# Design review: a minibinder against a DUF995 domain-containing protein

Target, a DUF995 domain-containing protein from Hyphomicrobiales: MRTTILWLAFVACIPCAHAQANPSAITLDQLFNICESRSVSESASRGEQLGWQRLSEAEFDEWRSAFVNYNGGSVEVIGWRRGEPERSDSLSFWVAEGPNGHKACYYSASDAAGLLEALSQRIGKPDSLDKNEVVISAHWKTGSSEVYYSQAGAGALVNISSPD

Starting binder, 77 residues: MDLTLDTPEDKRKFIKLILTFRKQDREGFIEYFMALDFVLKQYRNALSDEVAKSIKEEIKKNPSDEELVEFLEEQLK

Co-folded model of the target and the binder:
């Protein structure tokens, strides 16, 4: 009685319950796993495990049209949202073909707290770290990939990109 | 942190933020367009939907920095 109940209380610390009953915030392991996908199809399989809301094709229509008009070529994109629009996190992954062929993720966090530190713990000290009055920016080269961090207001963006 | 557009300094910072993200764009318009949604979201309480839409439409025209600053200053009057 004394050990099992106490252990369950400790195990009830948080991560497992959040992942299954209510959508959890993404972990960096999940982020990099999705962003290392080789195709939109592969990222779809990985991203479904988040339990987030899948963004519709219509939500990307304007963005996709702007890409083709500006760059030429083609792009395939998928995305997910967690939370209310004004406090949401979002993740997009795309594969672009043609003149500017690449793969990329764009992770938007509504709360930047601890994210720069967590990235630095995972992938090392940034190769550059810059601040101005409105933005904190960091950049890492990690193998063939690049990671960019930008923080503005309470939120942050993480871009992970690689050549196709 | 409340991002407002009440003072001339607030407006200058907003314009600087837009230009900073455009300068950081490495992969063309697509990354900037997604960053633009992020920036405008930080100002959702200070920008009307109509003004936010006008900013997105102007940026699609790929204006020069000078043209974009003039446009933004006019929108923020």
């Amino acid at each position: 009685m004394r050990t099992t109940i106490l252990w369950l209380a400790f195990v009830a610390c948080i991560p497992c319950a959040h992942a299954q009953a209510n959508p959890s915030a993404i972990t960096l392991d999940q982020l990099f796993n999705i962003c290392e996908s080789r195709s939109v199809s592969e990222s779809a399989s990985r991203g479904e495990q988040l339990g987030w809301q899948r963004l519709s094709e219509a939500e990307f229509d304007e963005w996709r049209s702007a890409f083709v008009n500006y760059n030429g070529g083609s792009v395939e994109v998928i995305g997910w949202r967690r939370g209310e629009p004004e406090r949401s996190d979002s993740l997009s992954f795309w594969v672009a073909e043609g003149p500017n062929g690449h793969k990329a993720c764009y992770y938007s966090a509504s709360d930047a707290a601890g994210l720069l530190e967590a990235l630095s713990q995972r992938i090392g000290k940034p190769d550059s770290l810059d601040k101005n009055e409105v933005v904190i920016s960091a950049h890492w080269k990690t193998g063939s990939s690049e990671v960019y961090y930008s923080q503005a207001g309470a939120g942050a963006l993480v871009n992970i990109s690689s050549p196709d | 942190m409340d991002l407002t557009l009440d003072t001339p300094e607030d407006k200058r910072k907003f314009i600087k933020l837009i230009l900073t993200f455009r300068k950081q764009d490495r992969e063309g318009f697509i990354e900037y367009f997604m960053a633009l949604d992020f920036v405008l979201k930080q100002y959702r309480n200070a920008l009307s939907d109509e003004v936010a839409k006008s900013i997105k439409e102007e940026i699609k025209k790929n204006p020069s920095d000078e043209e974009l600053v003039e446009f933004l200053e006019e929108q923020l009057k």

The site lies mostly across the target's β-strands. On one side, Trp94 and Tyr106 join the helical residues Phe60, Trp63 and Phe67 in an aromatic patch. The strands also present Tyr148, Ser150 and Asn159, which can form hydrogen bonds, and a nonpolar surface around Ala152 and Leu157. Target loops carrying Glu133 and Val134, and Pro85 to Ser88, complete the site.

All structures and binding outcomes here are computed predictions, not measurements. Each step makes one or two replacements in the parent, the best design up to that point.

## The rim and the Ser88 loop

Step 1. Following M1E/S48T, the binder is predicted to bind about as tightly as the parent, which is kept. Both binder positions lie in loops and have no stable contact beforehand. Afterwards Glu1 only grazes target Ala154 and Thr48 remains free, which fits the lack of effect.

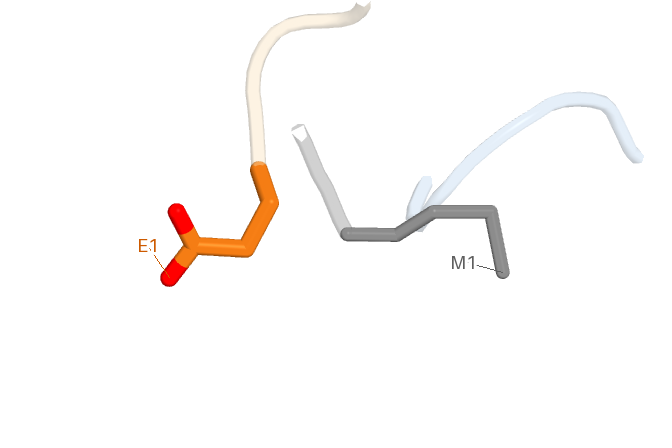
M1E, with the old binder laid onto the new pose, the old side chain gray and the new one orange; target residues, blue in close-ups, are too distant to be drawn here. Only one of the repeated predictions is pictured each time, with dashes for its possible hydrogen bonds; some don't hold up in repeat predictions, and the text doesn't count them.

Step 2. Q24H/K41E, compared with the parent, is predicted to reduce affinity. Binder Gln24, on helix 1, hydrogen-bonds to target Ser137 and Ser150, and Lys41, on helix 2, to target Ser88. His24 and Glu41 keep none of these bonds. Glu41 also brings a negative charge near target Glu86, so either replacement could be responsible, and both are dropped.

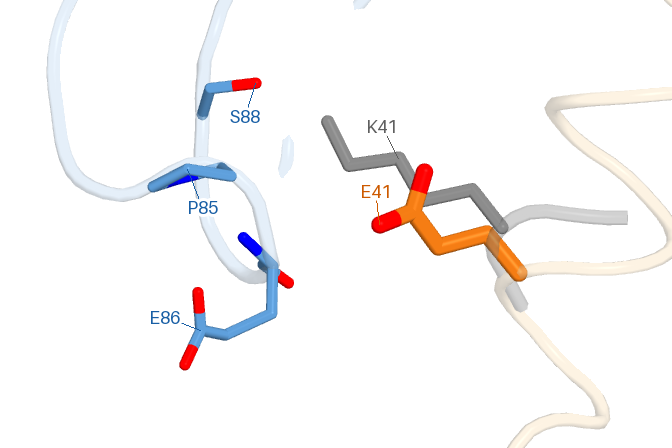
K41E with target Pro85, Glu86 and Ser88.

## Helix 1 from Val134 to Ser150

Step 3. With L17F, the binder's modelled hold on the target loosens. Binder Leu17 sits against target Val134 and Ala152. Phenylalanine keeps both and reaches Val135, but binder Phe21 loses target Leu157, Gln24 its bond to target Ser150, and Phe33 its contact with target Trp63. The larger ring probably pushes other binder residues out of position, and leucine stays.

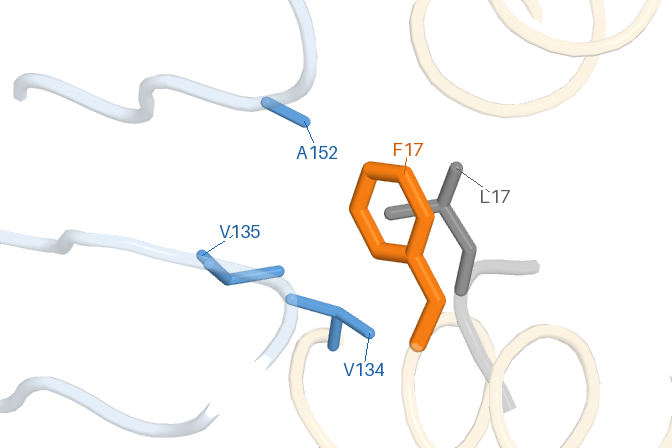
L17F with target Val134, Val135 and Ala152.

Step 4. For F21Y/N62I, the computed verdict is an improved binder, and it becomes the parent. Binder Tyr21 preserves the ring's packing against target Ser150 and Leu157 and adds a hydrogen bond to Ser150. Binder Gln24 switches from that serine to target Tyr148. In a binder loop, Ile62 gives up the contact Asn62 had with target Tyr70. The added hydroxyl is a plausible source of the gain, although neither replacement is tested alone.

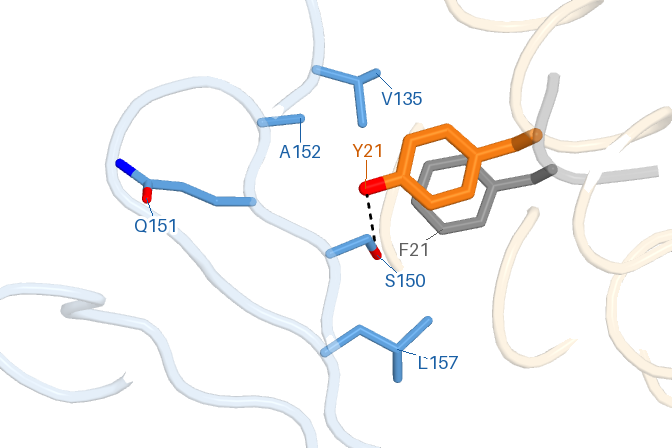
F21Y with target Val135, Ser150, Ala152 and Leu157.

Step 5. In mutant R12K/K13I, predicted binding is diminished, so the parent stands. Binder Arg12 forms a salt bridge with target Glu133 that the shorter lysine does not maintain. Binder Ile13 rests on target Val134 as Lys13 does, while Thr20 loses a hydrogen bond to target Asn132. The lost polar contacts seem the likeliest cause.

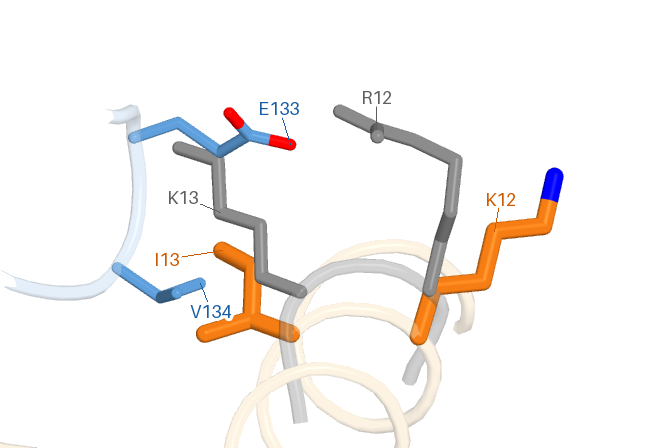
R12K/K13I with target Glu133 and Val134.

## The Leu157 surface and the aromatic patch

Step 6. Y21S/F38Q is expected to render the binder far less potent at binding than the parent, and is dropped. Binder Tyr21 and Phe38, the latter on helix 2, both cover target Leu157, and Phe38 also lies over Ala152, Gly155 and Ala156. The variant cannot be placed reliably on the target, so its contacts are unknown. Smaller polar side chains presumably cannot bury this surface as the rings do.

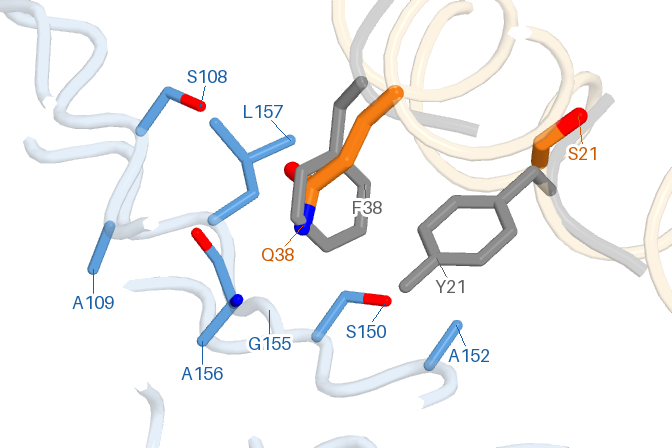
Y21S/F38Q with target Ser150, Ala152, Gly155, Ala156 and Leu157.

Step 7. Following M1Q/E31D, the binder is predicted to bind more tightly, and both replacements carry forward. Binder residue 1 only brushes target Ala154 either way. In the loop between the binder's first two helices, Glu31 makes marginal contact with target Trp63 and Phe67. Asp31 instead hydrogen-bonds to Trp63, packs against target Trp94 and Tyr106, and bonds to Tyr106 through its backbone. The shorter acid may let the loop settle into the aromatic patch, though its effect is not isolated.

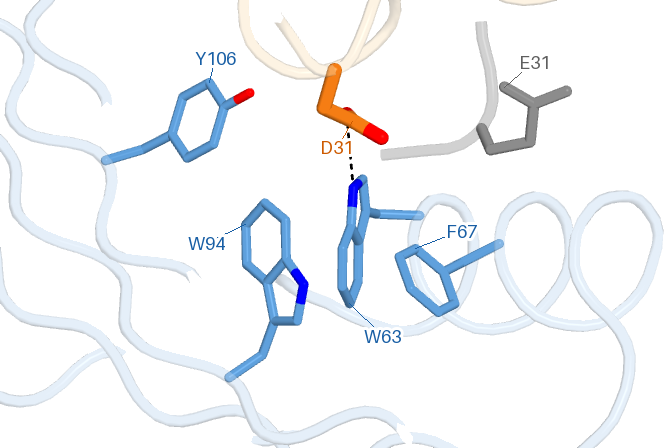
E31D, with the old binder laid onto the new pose, beside target Trp63, Phe67, Trp94 and Tyr106.

Step 8. Relative to the parent, L3N/F38K is predicted to reduce affinity greatly, and is not kept. Binder Asn3 loses the contact Leu3 has with target Gly153. Lys38 finds hydrogen bonds to target Ser108 and the Ala109 backbone, but of the ring's packing partners it keeps only Leu157. Binder Tyr21 also comes off target Ser150. The new polar bonds apparently do not repay the lost packing.

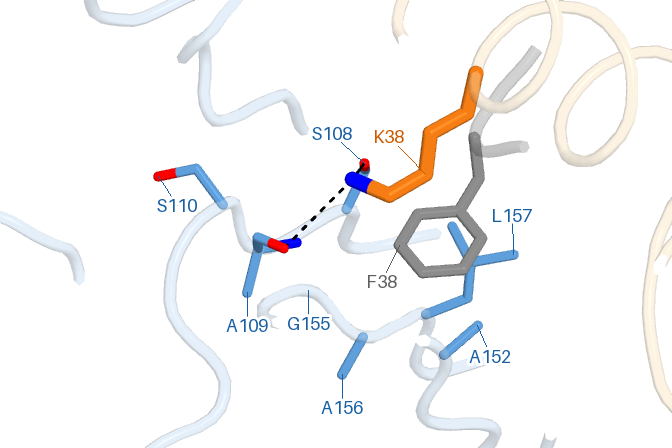
F38K with target Ser108, Ala109, Ala152, Gly155, Ala156 and Leu157.

## The Glu133 loop

Step 9. With K16H/F29L, the modelled hold on the target is essentially unchanged, and the parent is retained. On helix 1, His16 trades the salt bridge between Lys16 and target Glu133 for a hydrogen bond, and also meets target Asn132. The binder's loop residue Phe29, against target Ala66 and Tyr70 at the start, lies on target His139 and Tyr148 in this parent. Leu29 loses His139 but keeps Tyr148 and the backbone hydrogen bond to target Asn159, which may be sufficient.

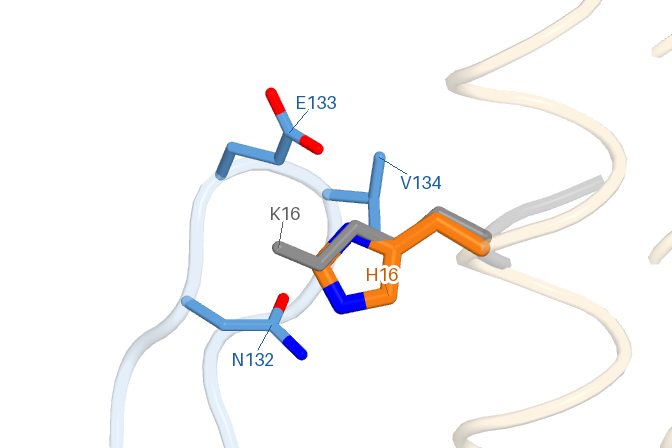
K16H with target Asn132, Glu133 and Val134.

Step 10. The computed verdict on K13W/Q42H is a severely impaired binder, and it is set aside. Binder Trp13 stays on target Val134 and adds a bond to the Glu133 backbone, but binder Arg12 loses its salt bridge and Thr20 its bond to target Asn132. On helix 2, His42 lacks the bond Gln42 makes to the backbone of target Gly155, and Lys41 shifts from target Ser88 to Ser108. Either new ring could be disturbing its neighbours.

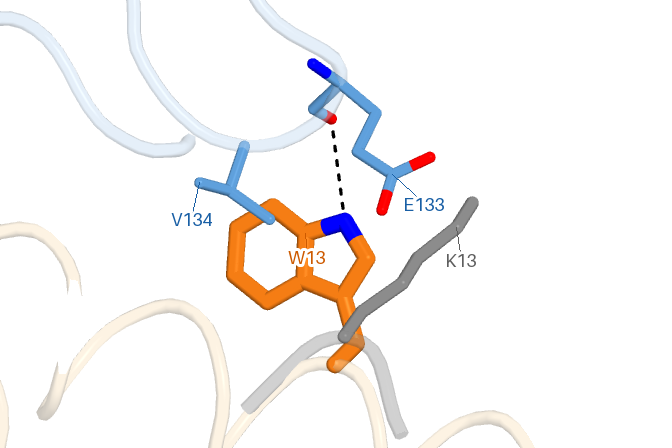
K13W with target Glu133 and Val134.

Step 11. Mutant E9R/L17V shows diminished predicted binding and is dropped. Binder Arg9 turns a like-charge approach to target Glu133 into a salt bridge, which would ordinarily help. Val17, however, lies on target Val134 and Val135 and no longer reaches Ala152. Taken with L17F, this suggests that leucine has about the size this position needs, though a cost from Arg9 cannot be excluded.

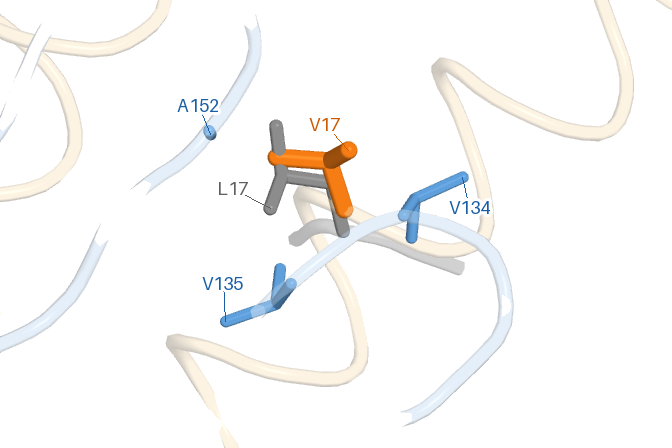
L17V with target Val134, Val135 and Ala152.

## Tyr148 and the binder's central loop region

Step 12. Q24R is expected to make the binder more potent at binding, and the variant becomes the parent. Binder Arg24 keeps glutamine's hydrogen bond and packing with target Tyr148 but gives up Ser137. Packing is gained between binder Tyr21, Ile30 and Asp31 and target Leu157, Asn159 and Trp63, respectively. Meanwhile binder Thr20 leaves target Asn132 and Val135, and Asp31 loses its backbone bond to target Tyr106. The gain belongs to this lone replacement, but its own contacts do not explain it; a small reseating of the binder may.

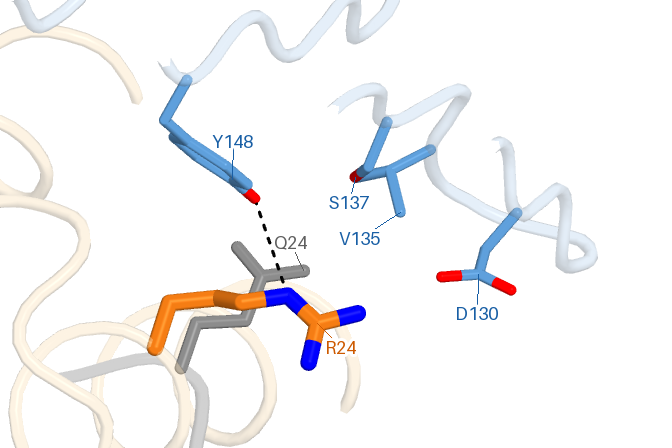
Q24R with target Asp130, Val135, Ser137 and Tyr148.

Step 13. Following E27N/M34S, the binder is predicted to bind far less tightly, and the parent stays. Binder residue 27 has no lasting contact in either form. Met34, on helix 2, fits among target Phe60, Trp63, Trp94 and Tyr106, where a long, flexible nonpolar chain can follow the ring faces. Ser34 hydrogen-bonds to Trp63 but packs only against Tyr106, probably leaving the patch underfilled. Binder Phe29 also loses target His139 and Tyr148.

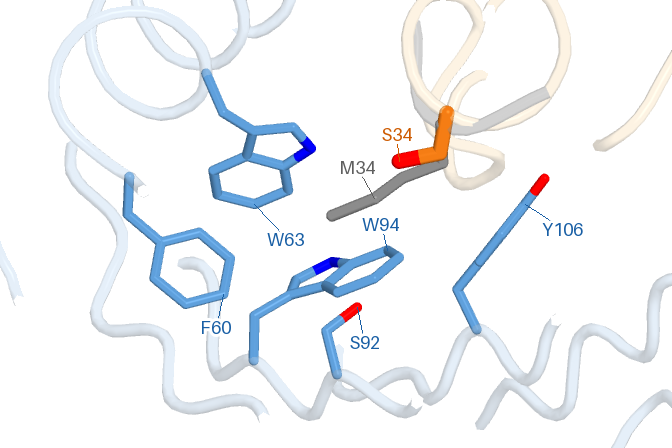
M34S with target Phe60, Trp63, Ser92, Trp94 and Tyr106.

Step 14. F29P/K60L is predicted to reduce affinity sharply against the parent, and is discarded. Binder residue 60, on helix 3, only skims target Ala66 before and after. Pro29 touches target Ser161, but loses the packing on His139 and Tyr148 and the backbone bond to Asn159. Proline has no amide hydrogen and restricts the backbone, which could explain why this variant suffers when the one with Leu29 does not.

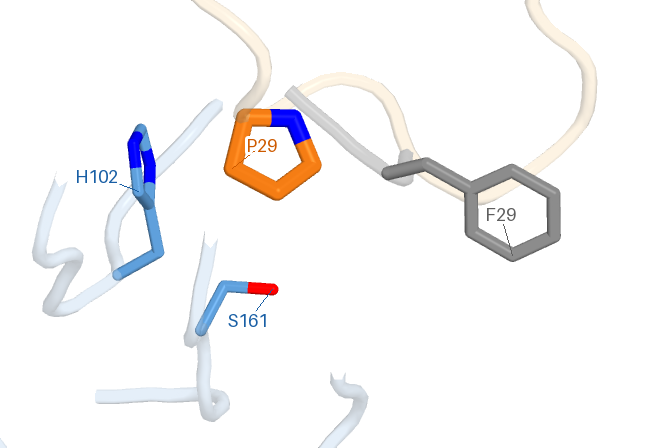
F29P, with the old binder laid onto the new pose, beside target His102 and Ser161.

Step 15. With Y21F/M34S, the modelled hold loosens greatly, and neither replacement is kept. Binder Phe21 lacks the hydrogen bond to target Ser150 and loses Leu157, while Ser34 retains only Tyr106 of the target's aromatic patch. The binder's loop also loses contacts with target Tyr148 and Asn159. A second large drop involving Ser34 points to the methionine's importance, although both cases include another replacement.

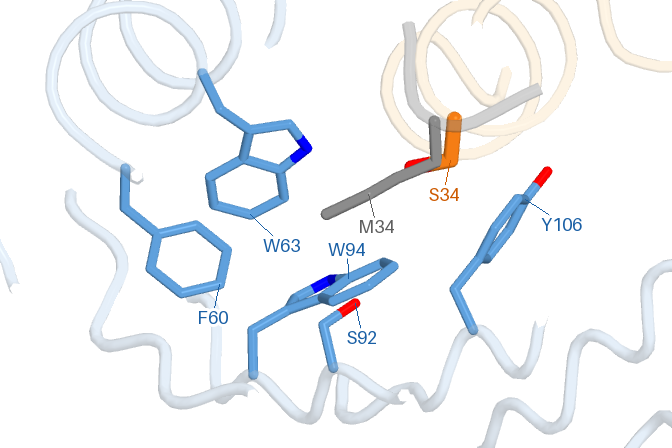
M34S in the Y21F/M34S variant, with target Phe60, Trp63, Trp94 and Tyr106.

Step 16. For D2Y/G28N, the computed verdict is a heavily impaired binder, so the parent remains. Neither original loop residue holds the target, and the new ones hardly do: Tyr2 grazes target Arg87, and Asn28 target His139 and Glu146. Yet neighbouring binder Phe29 loses its packing and its bond to target Asn159. Glycine may permit a loop shape that asparagine adopts less readily.

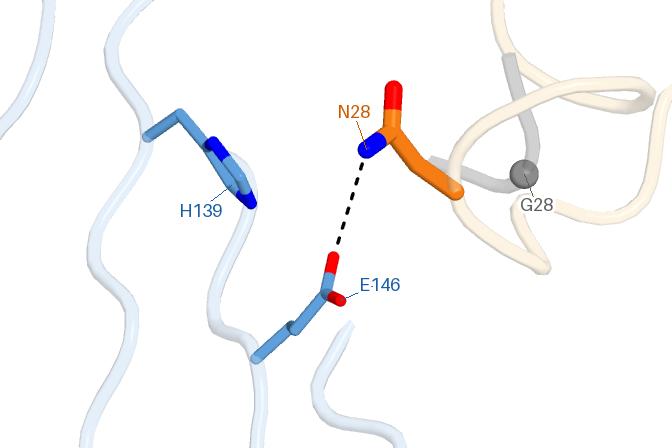
G28N with target His139 and Glu146.

Step 17. In mutant G28N/F29P, predicted binding is greatly diminished, and the variant is dropped. Binder Asn28 only brushes target Tyr148, and Pro29 exchanges the contacts of Phe29 for a glancing approach to target Tyr70 and Asn71. Binder Arg24 loses its bond to Tyr148, Ile30 its packing there, and Met34 its backbone bond to target Tyr106. Such scattered losses suggest that the whole loop is displaced.

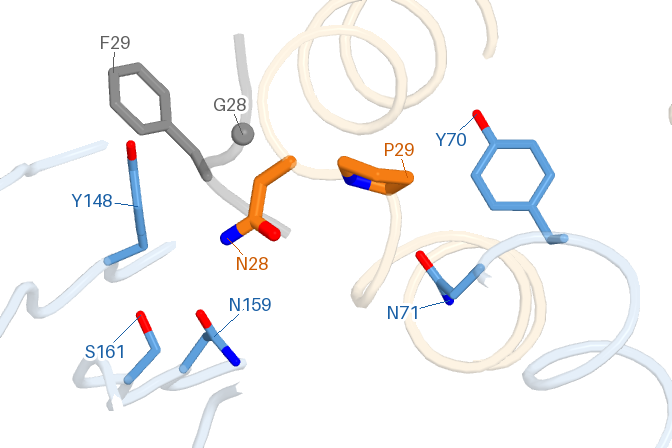
G28N/F29P, with the old binder laid onto the new pose, beside target Tyr70, Asn71, Tyr148, Asn159 and Ser161.

## The whole interface

The best design is the one from step 12, carrying M1Q/F21Y/Q24R/E31D/N62I. It is predicted to bind far better than the starting binder, and its interface is modelled with confidence.

Final binder: QDLTLDTPEDKRKFIKLILTYRKRDREGFIDYFMALDFVLKQYRNALSDEVAKSIKEEIKKIPSDEELVEFLEEQLK

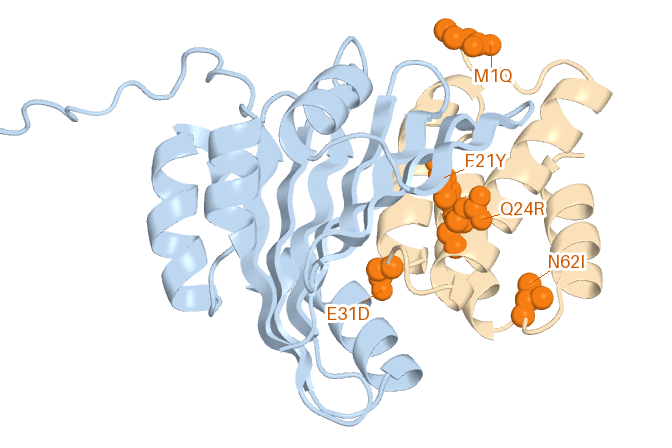
The final complex, with the target pale blue, the binder pale orange and the side chains that differ from the start as orange spheres.

The predictions favor a binder with nonpolar anchors: Met34 in the target's aromatic patch, Phe38 over target Ala152 and Leu157, and a medium-sized Leu17 against target Val134. Around these, they favor side chains that both pack and hydrogen-bond: Tyr21 at target Ser150, Arg24 at target Tyr148 and the short acid Asp31 at target Trp63. At the rim, the better designs keep binder Arg12 paired with target Glu133 and Lys41 with target Ser88. Only the preferences at binder positions 17 and 24 rest on single replacements; the rest are inferred from pairs.

In the binder's central loop, the predictions favor glycine at 28 and a hydrophobic residue at 29, phenylalanine or leucine, whose backbone can bond to target Asn159. They argue against proline at 29, polar or charged residues at 34 and 38, and extra bulk at 17. A new hydrogen bond or salt bridge is a poor guide to predicted affinity when the variant gives up packing at these anchors.